The target was methylated-DNA--[protein]-cysteine S-methyltransferase, a DNA repair protein from Leuconostoc. Its binding site consisted mainly of helical residues and neighboring loops, with nonpolar side chains lying among charged ones.

Target sequence: MIKYETITFLDGHLTLFERDGHLVFISLANDGVAEFLSEYQGYELEQDTLPVAQLFHEYENGLPVDWTRVPIDFLSGTEFQKSVWRMLNQFKGTLTYSQLAAKVGRPRAIRAVASAVGKNPLPIINACHRILPKSGGAGKFRYGTLVKTQLLTLEGIKID

The starting design was an 81-residue minibinder: SRPIEEFEEAVARPERWSDPEVRSDFVYMLYPAALLEREGDVARLRRLYDAVAAARERNGGKLPPPLERVFELLARQLARQ

Predicted complex (target, then binder):
Amino acid sequence: MIKYETITFLDGHLTLFERDGHLVFISLANDGVAEFLSEYQGYELEQDTLPVAQLFHEYENGLPVDWTRVPIDFLSGTEFQKSVWRMLNQFKGTLTYSQLAAKVGRPRAIRAVASAVGKNPLPIINACHRILPKSGGAGKFRYGTLVKTQLLTLEGIKID
Amino acid sequence: SRPIEEFEEAVARPERWSDPEVRSDFVYMLYPAALLEREGDVARLRRLYDAVAAARERNGGKLPPPLERVFELLARQLARQ
Repeated sequence: MIKYETITFLDGHLTLFERDGHLVFISLANDGVAEFLSEYQGYELEQDTLPVAQLFHEYENGLPVDWTRVPIDFLSGTEFQKSVWRMLNQFKGTLTYSQLAAKVGRPRAIRAVASAVGKNPLPIINACHRILPKSGGAGKFRYGTLVKTQLLTLEGIKID
Repeated sequence: SRPIEEFEEAVARPERWSDPEVRSDFVYMLYPAALLEREGDVARLRRLYDAVAAARERNGGKLPPPLERVFELLARQLARQ
């Protein structure tokens, strides 16, 4: 059984998915349940109120949240993908993709790391929005550049 | 109970309120507070609220912004009980 809640977040929606008290998926899509079902099969879903949603409301208001204290789990993914996603949960500040590749012990696997970043199941908590291109600007983000820029602004990170 | 005791201790020590880790811990307490609200544990919610209210009174009705926000949200959670 996976419980989910959709909340208003920024200018859109945030859908949170929990199993056994662990966040397992976060969607910034308009229809987060549809996105979950496109990624995962065989799970029973139930709409509920999730206590963790309160932290996302506070994050949206600009208060500091230590996401490393939120219980998370991964429903799927290779061990390599999970190592990238765990690093996205823990690193501070910003990194380029090549810096992230070095941090996960795979400095030559930049394309594979970028692919794993794009498949991050837990945006915000795993800070894929703080991985920035070497060339400057905000770069790509699964839910669009506007949302990535909004997250960076909430965290006080300026992009030139 | 231990998270509640740690919260009460930090709230009672205004000299610690400028520490970013302490401020993050204040915001974070809202997650276990939301669990307590869901479970209907009004006594523990009241305990959290009272700790902040007492600190506010001791400091001339002033709290740092993260703790002010926590105070507001605990009040709303209690009002829903």

All structures and binding effects here were predicted by a model, and experiments might show otherwise.

Binder helix 2 supplied most of the starting interface, running from target P64 and R69 at one end to target P51 at the other. Binder helix 4 added its own R69, which reached target E58.

The first mutant, Y31->H, replaced a helix 2 tyrosine that lay against target P51, V52 and L55. Its predicted affinity was compromised. The mutant could not be placed reliably on the target, but the smaller, more polar histidine plausibly covered this nonpolar patch less well.

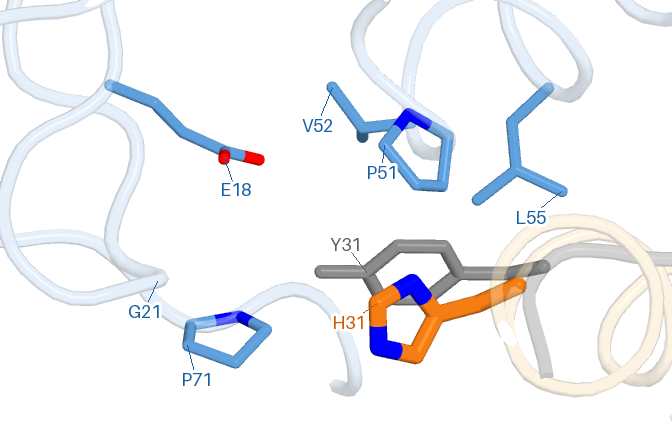
Y31->H is overlaid on the earlier pose, with the old side chain gray, the new one orange and target residues, including P51, V52 and L55, blue. Each close-up shows one of several predicted models, with close polar atoms joined by dashes; some don't hold up in repeat predictions, and the text doesn't count them.

R38->F removed a helix 2 arginine that formed a salt bridge with target D48, rested on P51 and sat near the like charge of K3. In the model, the substitution seemed unfavorable to binding. No dependable pose emerged. Losing the salt bridge may have outweighed any relief from repulsion.

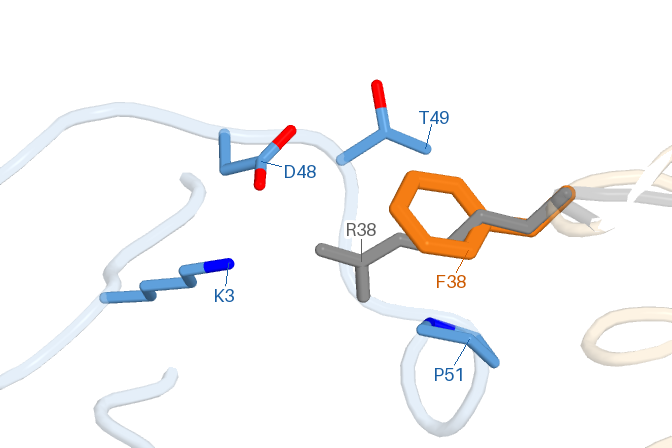
R38->F is overlaid on the earlier pose beside target K3, D48 and P51.

L30->G deleted a helix 2 side chain that leaned on target Q54 and E58. It likely left complex formation about unaffected, according to the prediction, and the starting design remained the current lead. Glycine only grazed Q54, and binder S24 lost its hydrogen bond to the backbone of target D66, which suggested that these contacts were dispensable here.

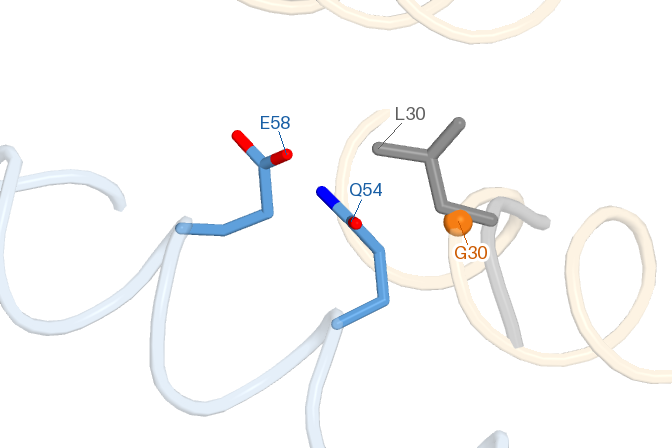
L30->G is shown with target Q54 and E58.

A34->G, one turn along the helix, removed a methyl group that touched target P51. Predicted affinity was greatly improved, and this mutant became the current lead. G34 hardly met P51, but binder Y31 now also reached target P71, and binder V27 exchanged target L63 for E58. Glycine usually destabilizes a helix, yet here the extra room may have let the helix settle better against the target.

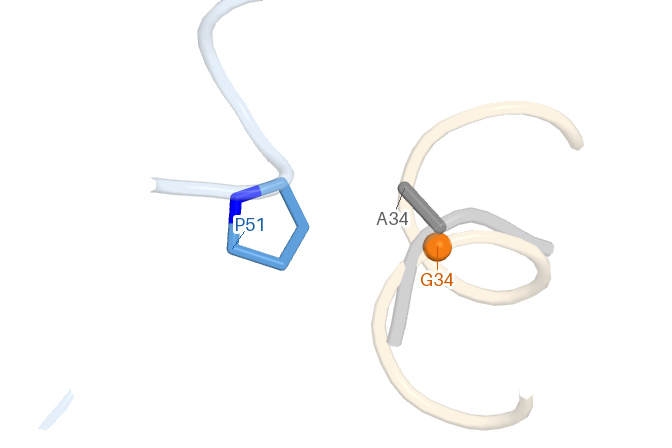
A34->G is shown with target P51.

D25->Y + Y31->L changed two helix 2 residues. D25 had paired with target R69 while lying near the like charge of D66, and Y31 had covered target P51, V52, L55 and P71. Placed in the current lead, the pair seemed strongly unfavorable to modelled binding. Its placement was uncertain, and the lost salt bridge, the lost aromatic ring or both could have been responsible.

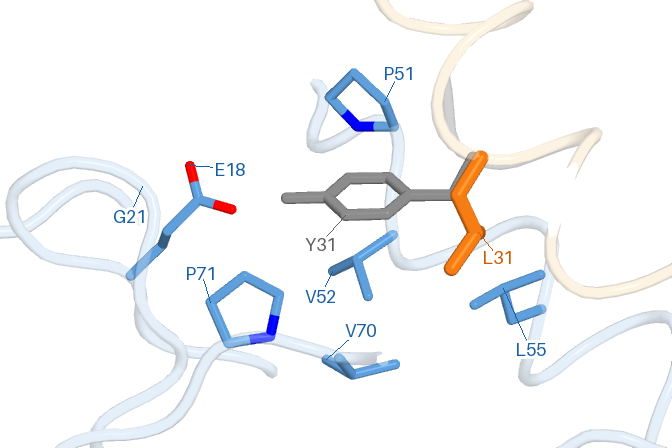
Y31->L is overlaid on the earlier pose near target P51, V52, L55 and P71.

V27->I added one carbon to a helix 2 valine nestled against target E58 and P64. It was predicted to disfavor complex formation strongly. No trustworthy contacts were available to explain so large an effect, although a tight space was one possibility.

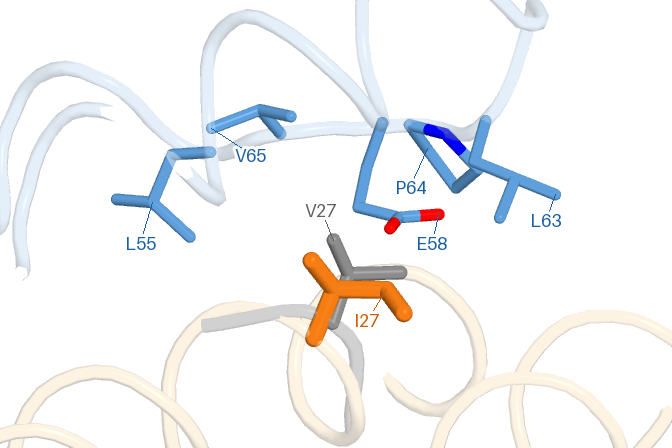
V27->I is overlaid on the earlier pose near target E58, L63 and P64.

S24->W put a large ring system where a helix 2 serine now only brushed target P64 and D66. Computed affinity was severely compromised. The complex had no well-defined arrangement, perhaps because tryptophan was too bulky to sit beside this target loop.

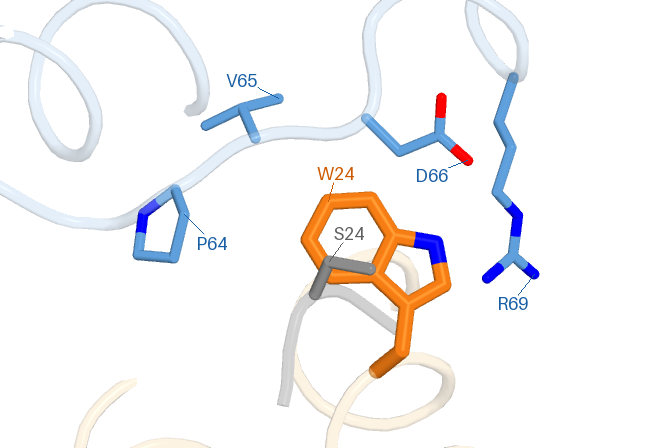
S24->W is shown with target P64, V65, D66 and R69.

V27->W again replaced the valine that touched target E58 and P64. It appeared highly unfavorable to predicted binding, and no reliable pose was found. Both an aliphatic and an aromatic enlargement had now fared badly, which supported the idea of limited room.

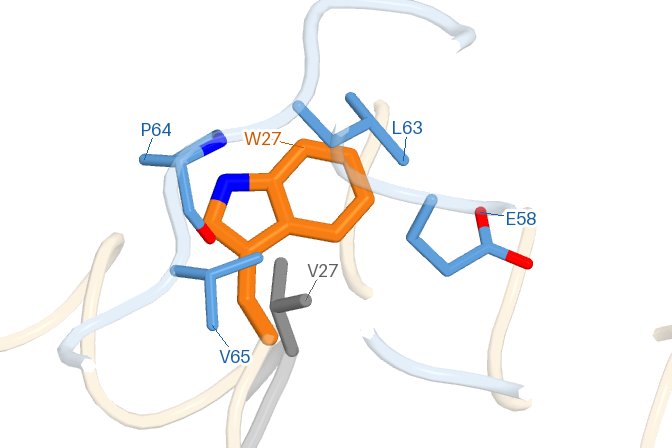
V27->W is overlaid on the earlier pose near target E58, L63 and P64.

Y31->L + R69->H altered the tyrosine on the target's P51 patch and the helix 4 arginine that paired with target E58 and lay against L63. The model indicated that they greatly disfavored complex formation. The new contacts were unresolved. Leucine at position 31 had appeared in two poor mutants, but never alone, so its share of the loss remained unknown.

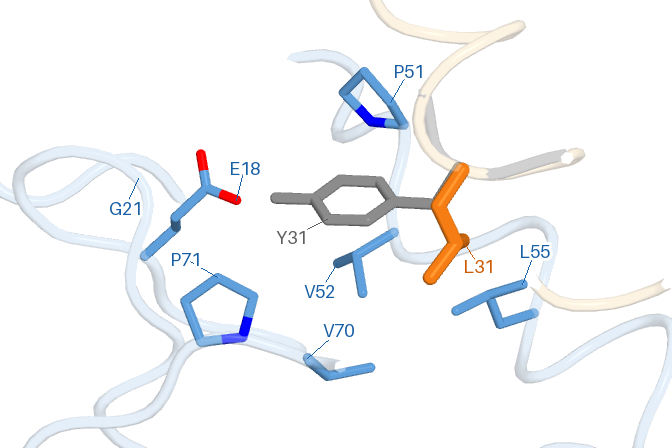
Y31->L is overlaid on the earlier pose among target P51, V52, L55 and P71.

Y28->W + R69->H changed the same binder arginine, the partner of target E58, along with a helix 2 tyrosine that rested on target R69. Expected affinity was sharply reduced. W28 reached target L55 and V70 as well as R69, whereas binder H69 scarcely touched target E58 and L63. The lost salt bridge may have cost more than the broader ring gained, or tryptophan itself may have fitted poorly.

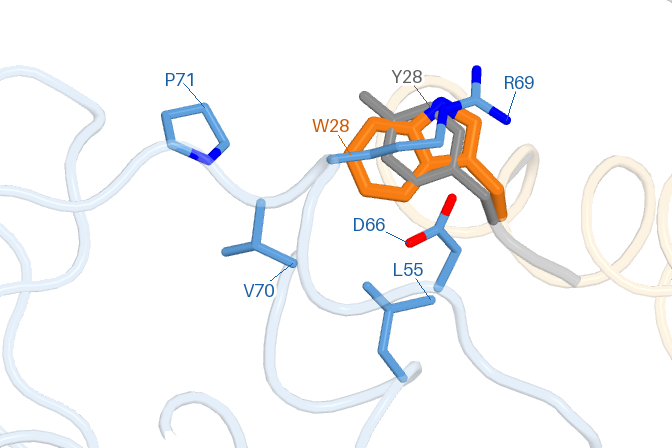
Y28->W is shown with target L55, R69 and V70.

R23->A + Y31->E replaced a helix 2 arginine that skimmed target P64 and the tyrosine over target P51, V52, L55 and P71. Together they seemed very unfavorable to computed binding. The model gave no dependable placement. Burying a carboxylate against nonpolar residues is costly, making E31 the likelier cause, though neither substitution was isolated.

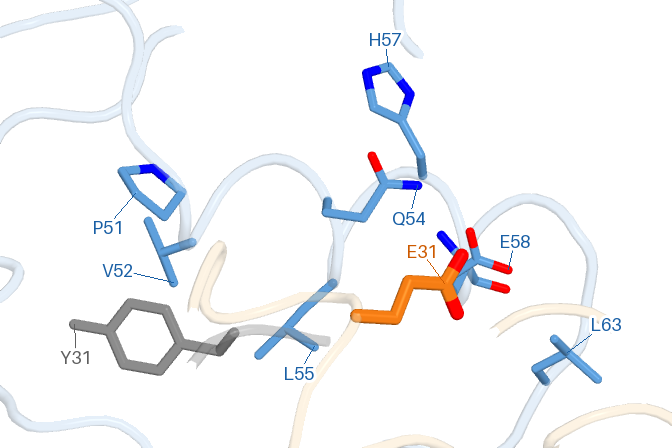
Y31->E is overlaid on the earlier pose near target P51, V52, L55 and E58.

L35->S exchanged a helix 2 leucine on target P51 for a small polar residue. By prediction, it heavily disfavored complex formation. The pose was uncertain, but serine probably could not replace the leucine's nonpolar fit against the proline ring.

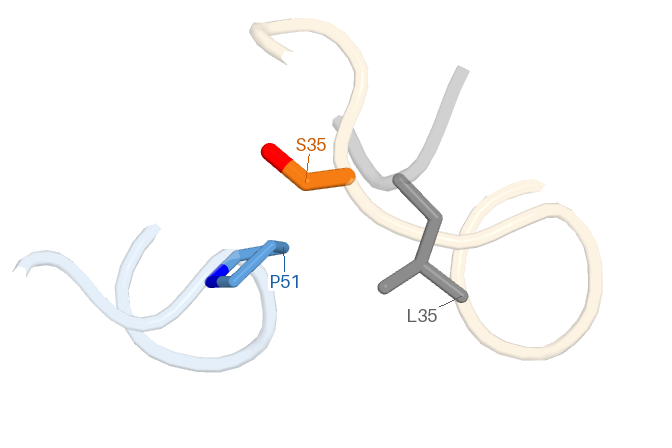
L35->S is overlaid on the earlier pose beside target P51.

Y28->D + L30->Y replaced the ring resting on target R69 and the leucine against target Q54 and E58. Modelled affinity was badly compromised, with no clear binding geometry. Aspartate could in principle have paired with the target arginine, but losing the ring at position 28 or adding bulk at position 30 may have mattered more.

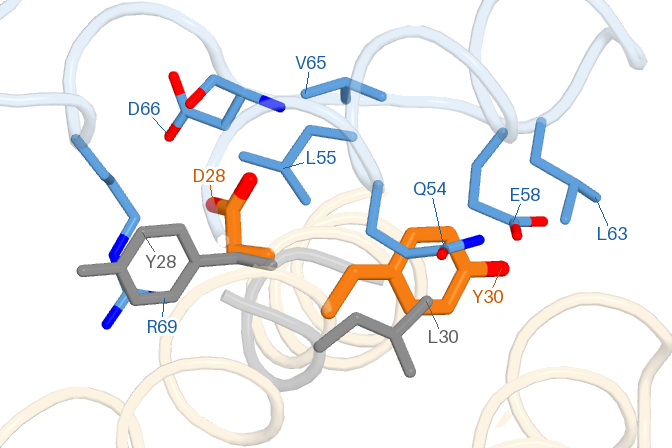
Y28->D + L30->Y is overlaid on the earlier pose near target Q54, E58 and R69.

S24->N + R69->K made conservative changes to the serine bordering target P64 and D66 and the arginine contacting target E58 and L63. The combination seemed unfavorable to predicted binding. N24 lightly touched target P64 and V65, while K69 held no lasting contact. Lysine kept the charge but lost the salt bridge, so arginine's reach may have mattered, although N24 could also have contributed.

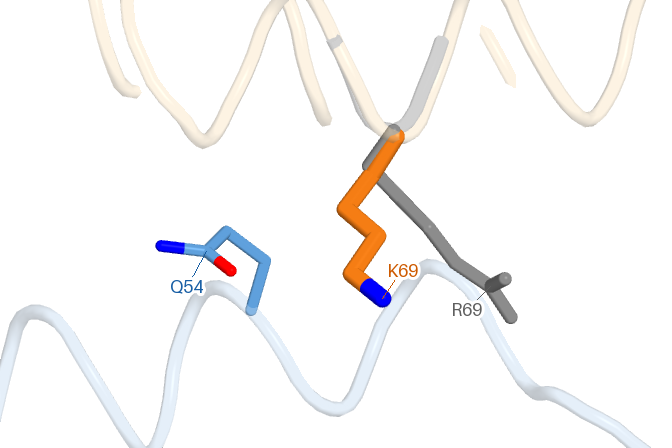
R69->K is shown with target Q54, with the old binder overlaid on the new pose.

S18->G + P66->E changed a binder loop serine and a helix 4 proline, neither of which had kept contact with the target. They were predicted to favor complex formation greatly, and both joined A34->G in the current lead. G18 still made no stable contact, while E66 lay against target P64. That contact may have helped, as may altered backbone freedom at either position, but the two substitutions were not tried separately.

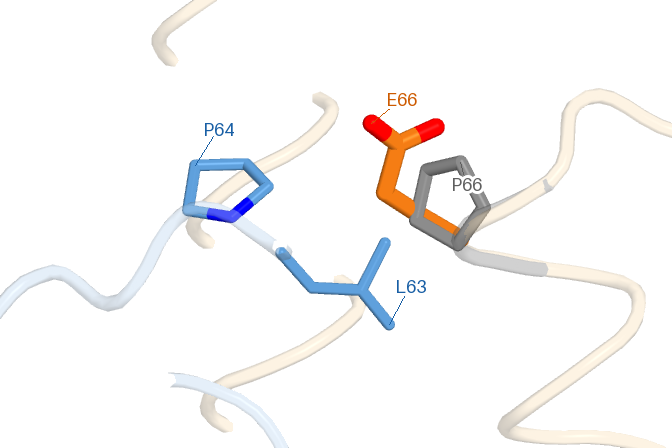
P66->E is shown with target L63 and P64.

Y28->H put a smaller ring in place of the tyrosine on target R69. Predicted affinity fell far below that of the new current lead. The contacts could not be established. Since mutants carrying tryptophan or aspartate here had also lost, albeit alongside other substitutions, tyrosine's particular size and shape probably suited the arginine.

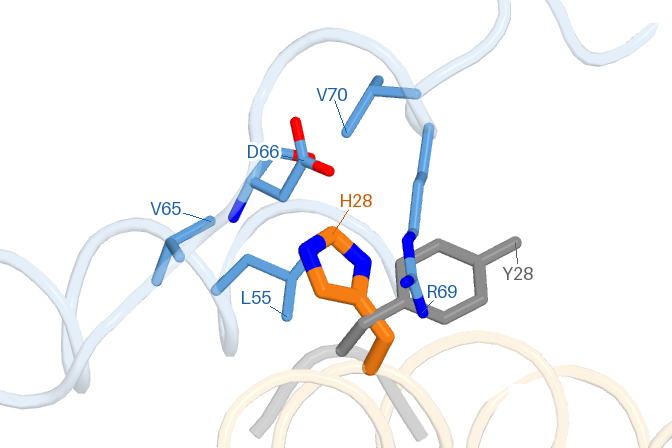
Y28->H is shown with target L55, D66 and R69.

L35->Y enlarged the leucine that touched target P51. In the current lead, it seemed strongly unfavorable to modelled binding. Y35 kept the P51 contact and added a hydrogen bond to target E18, so the contacts did not explain the loss. Taken with the serine result, this hinted at a preference for a medium-sized nonpolar side chain.

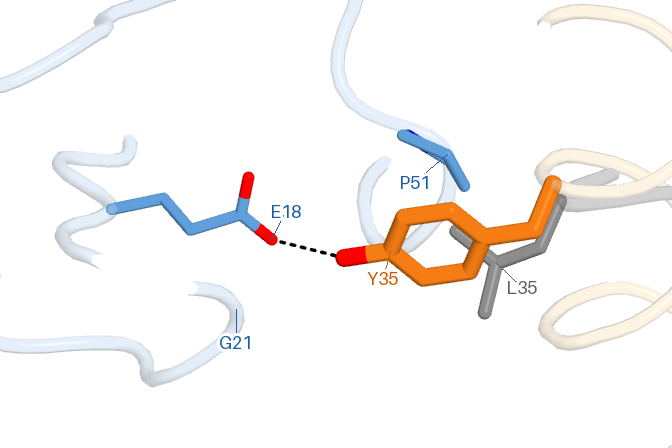
L35->Y is shown with target E18, G21 and P51.

The best design overall carried S18->G + A34->G + P66->E. It had a confidently modelled interface and was predicted to bind far better than the start.

Final sequence: SRPIEEFEEAVARPERWGDPEVRSDFVYMLYPAGLLEREGDVARLRRLYDAVAAARERNGGKLPPELERVFELLARQLARQ

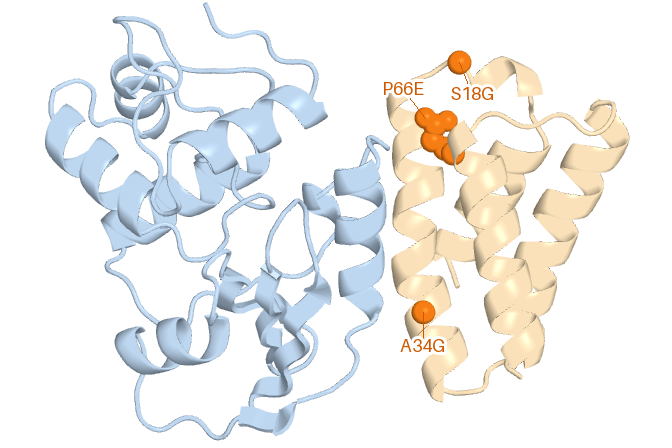
The final complex is shown with the target pale blue, the binder pale orange and the substitutions S18->G + A34->G + P66->E as orange spheres.

For this target, the predictions favored a closely fitted helix 2. Binder Y31 covered the nonpolar patch of target P51, V52, L55 and P71, with leucine at binder position 35, arginine rather than phenylalanine at 38, and glycine rather than alanine at 34 around P51. Toward target P64, they favored compact side chains, valine at 27 and serine at 24. Target R69 was met by the ring of binder Y28 and the charges of binder D25 and E6, and target E58 by binder R69, although the value of these salt bridges was never isolated. Binder G18 and E66 were favored as a pair, while the L30 side chain appeared dispensable in the starting design.

The predictions argued against adding bulk at binder positions 24, 27 or 35, placing a small polar residue at 35, replacing either interface tyrosine, or shortening binder R69. Extra contacts alone did not guarantee better predicted binding.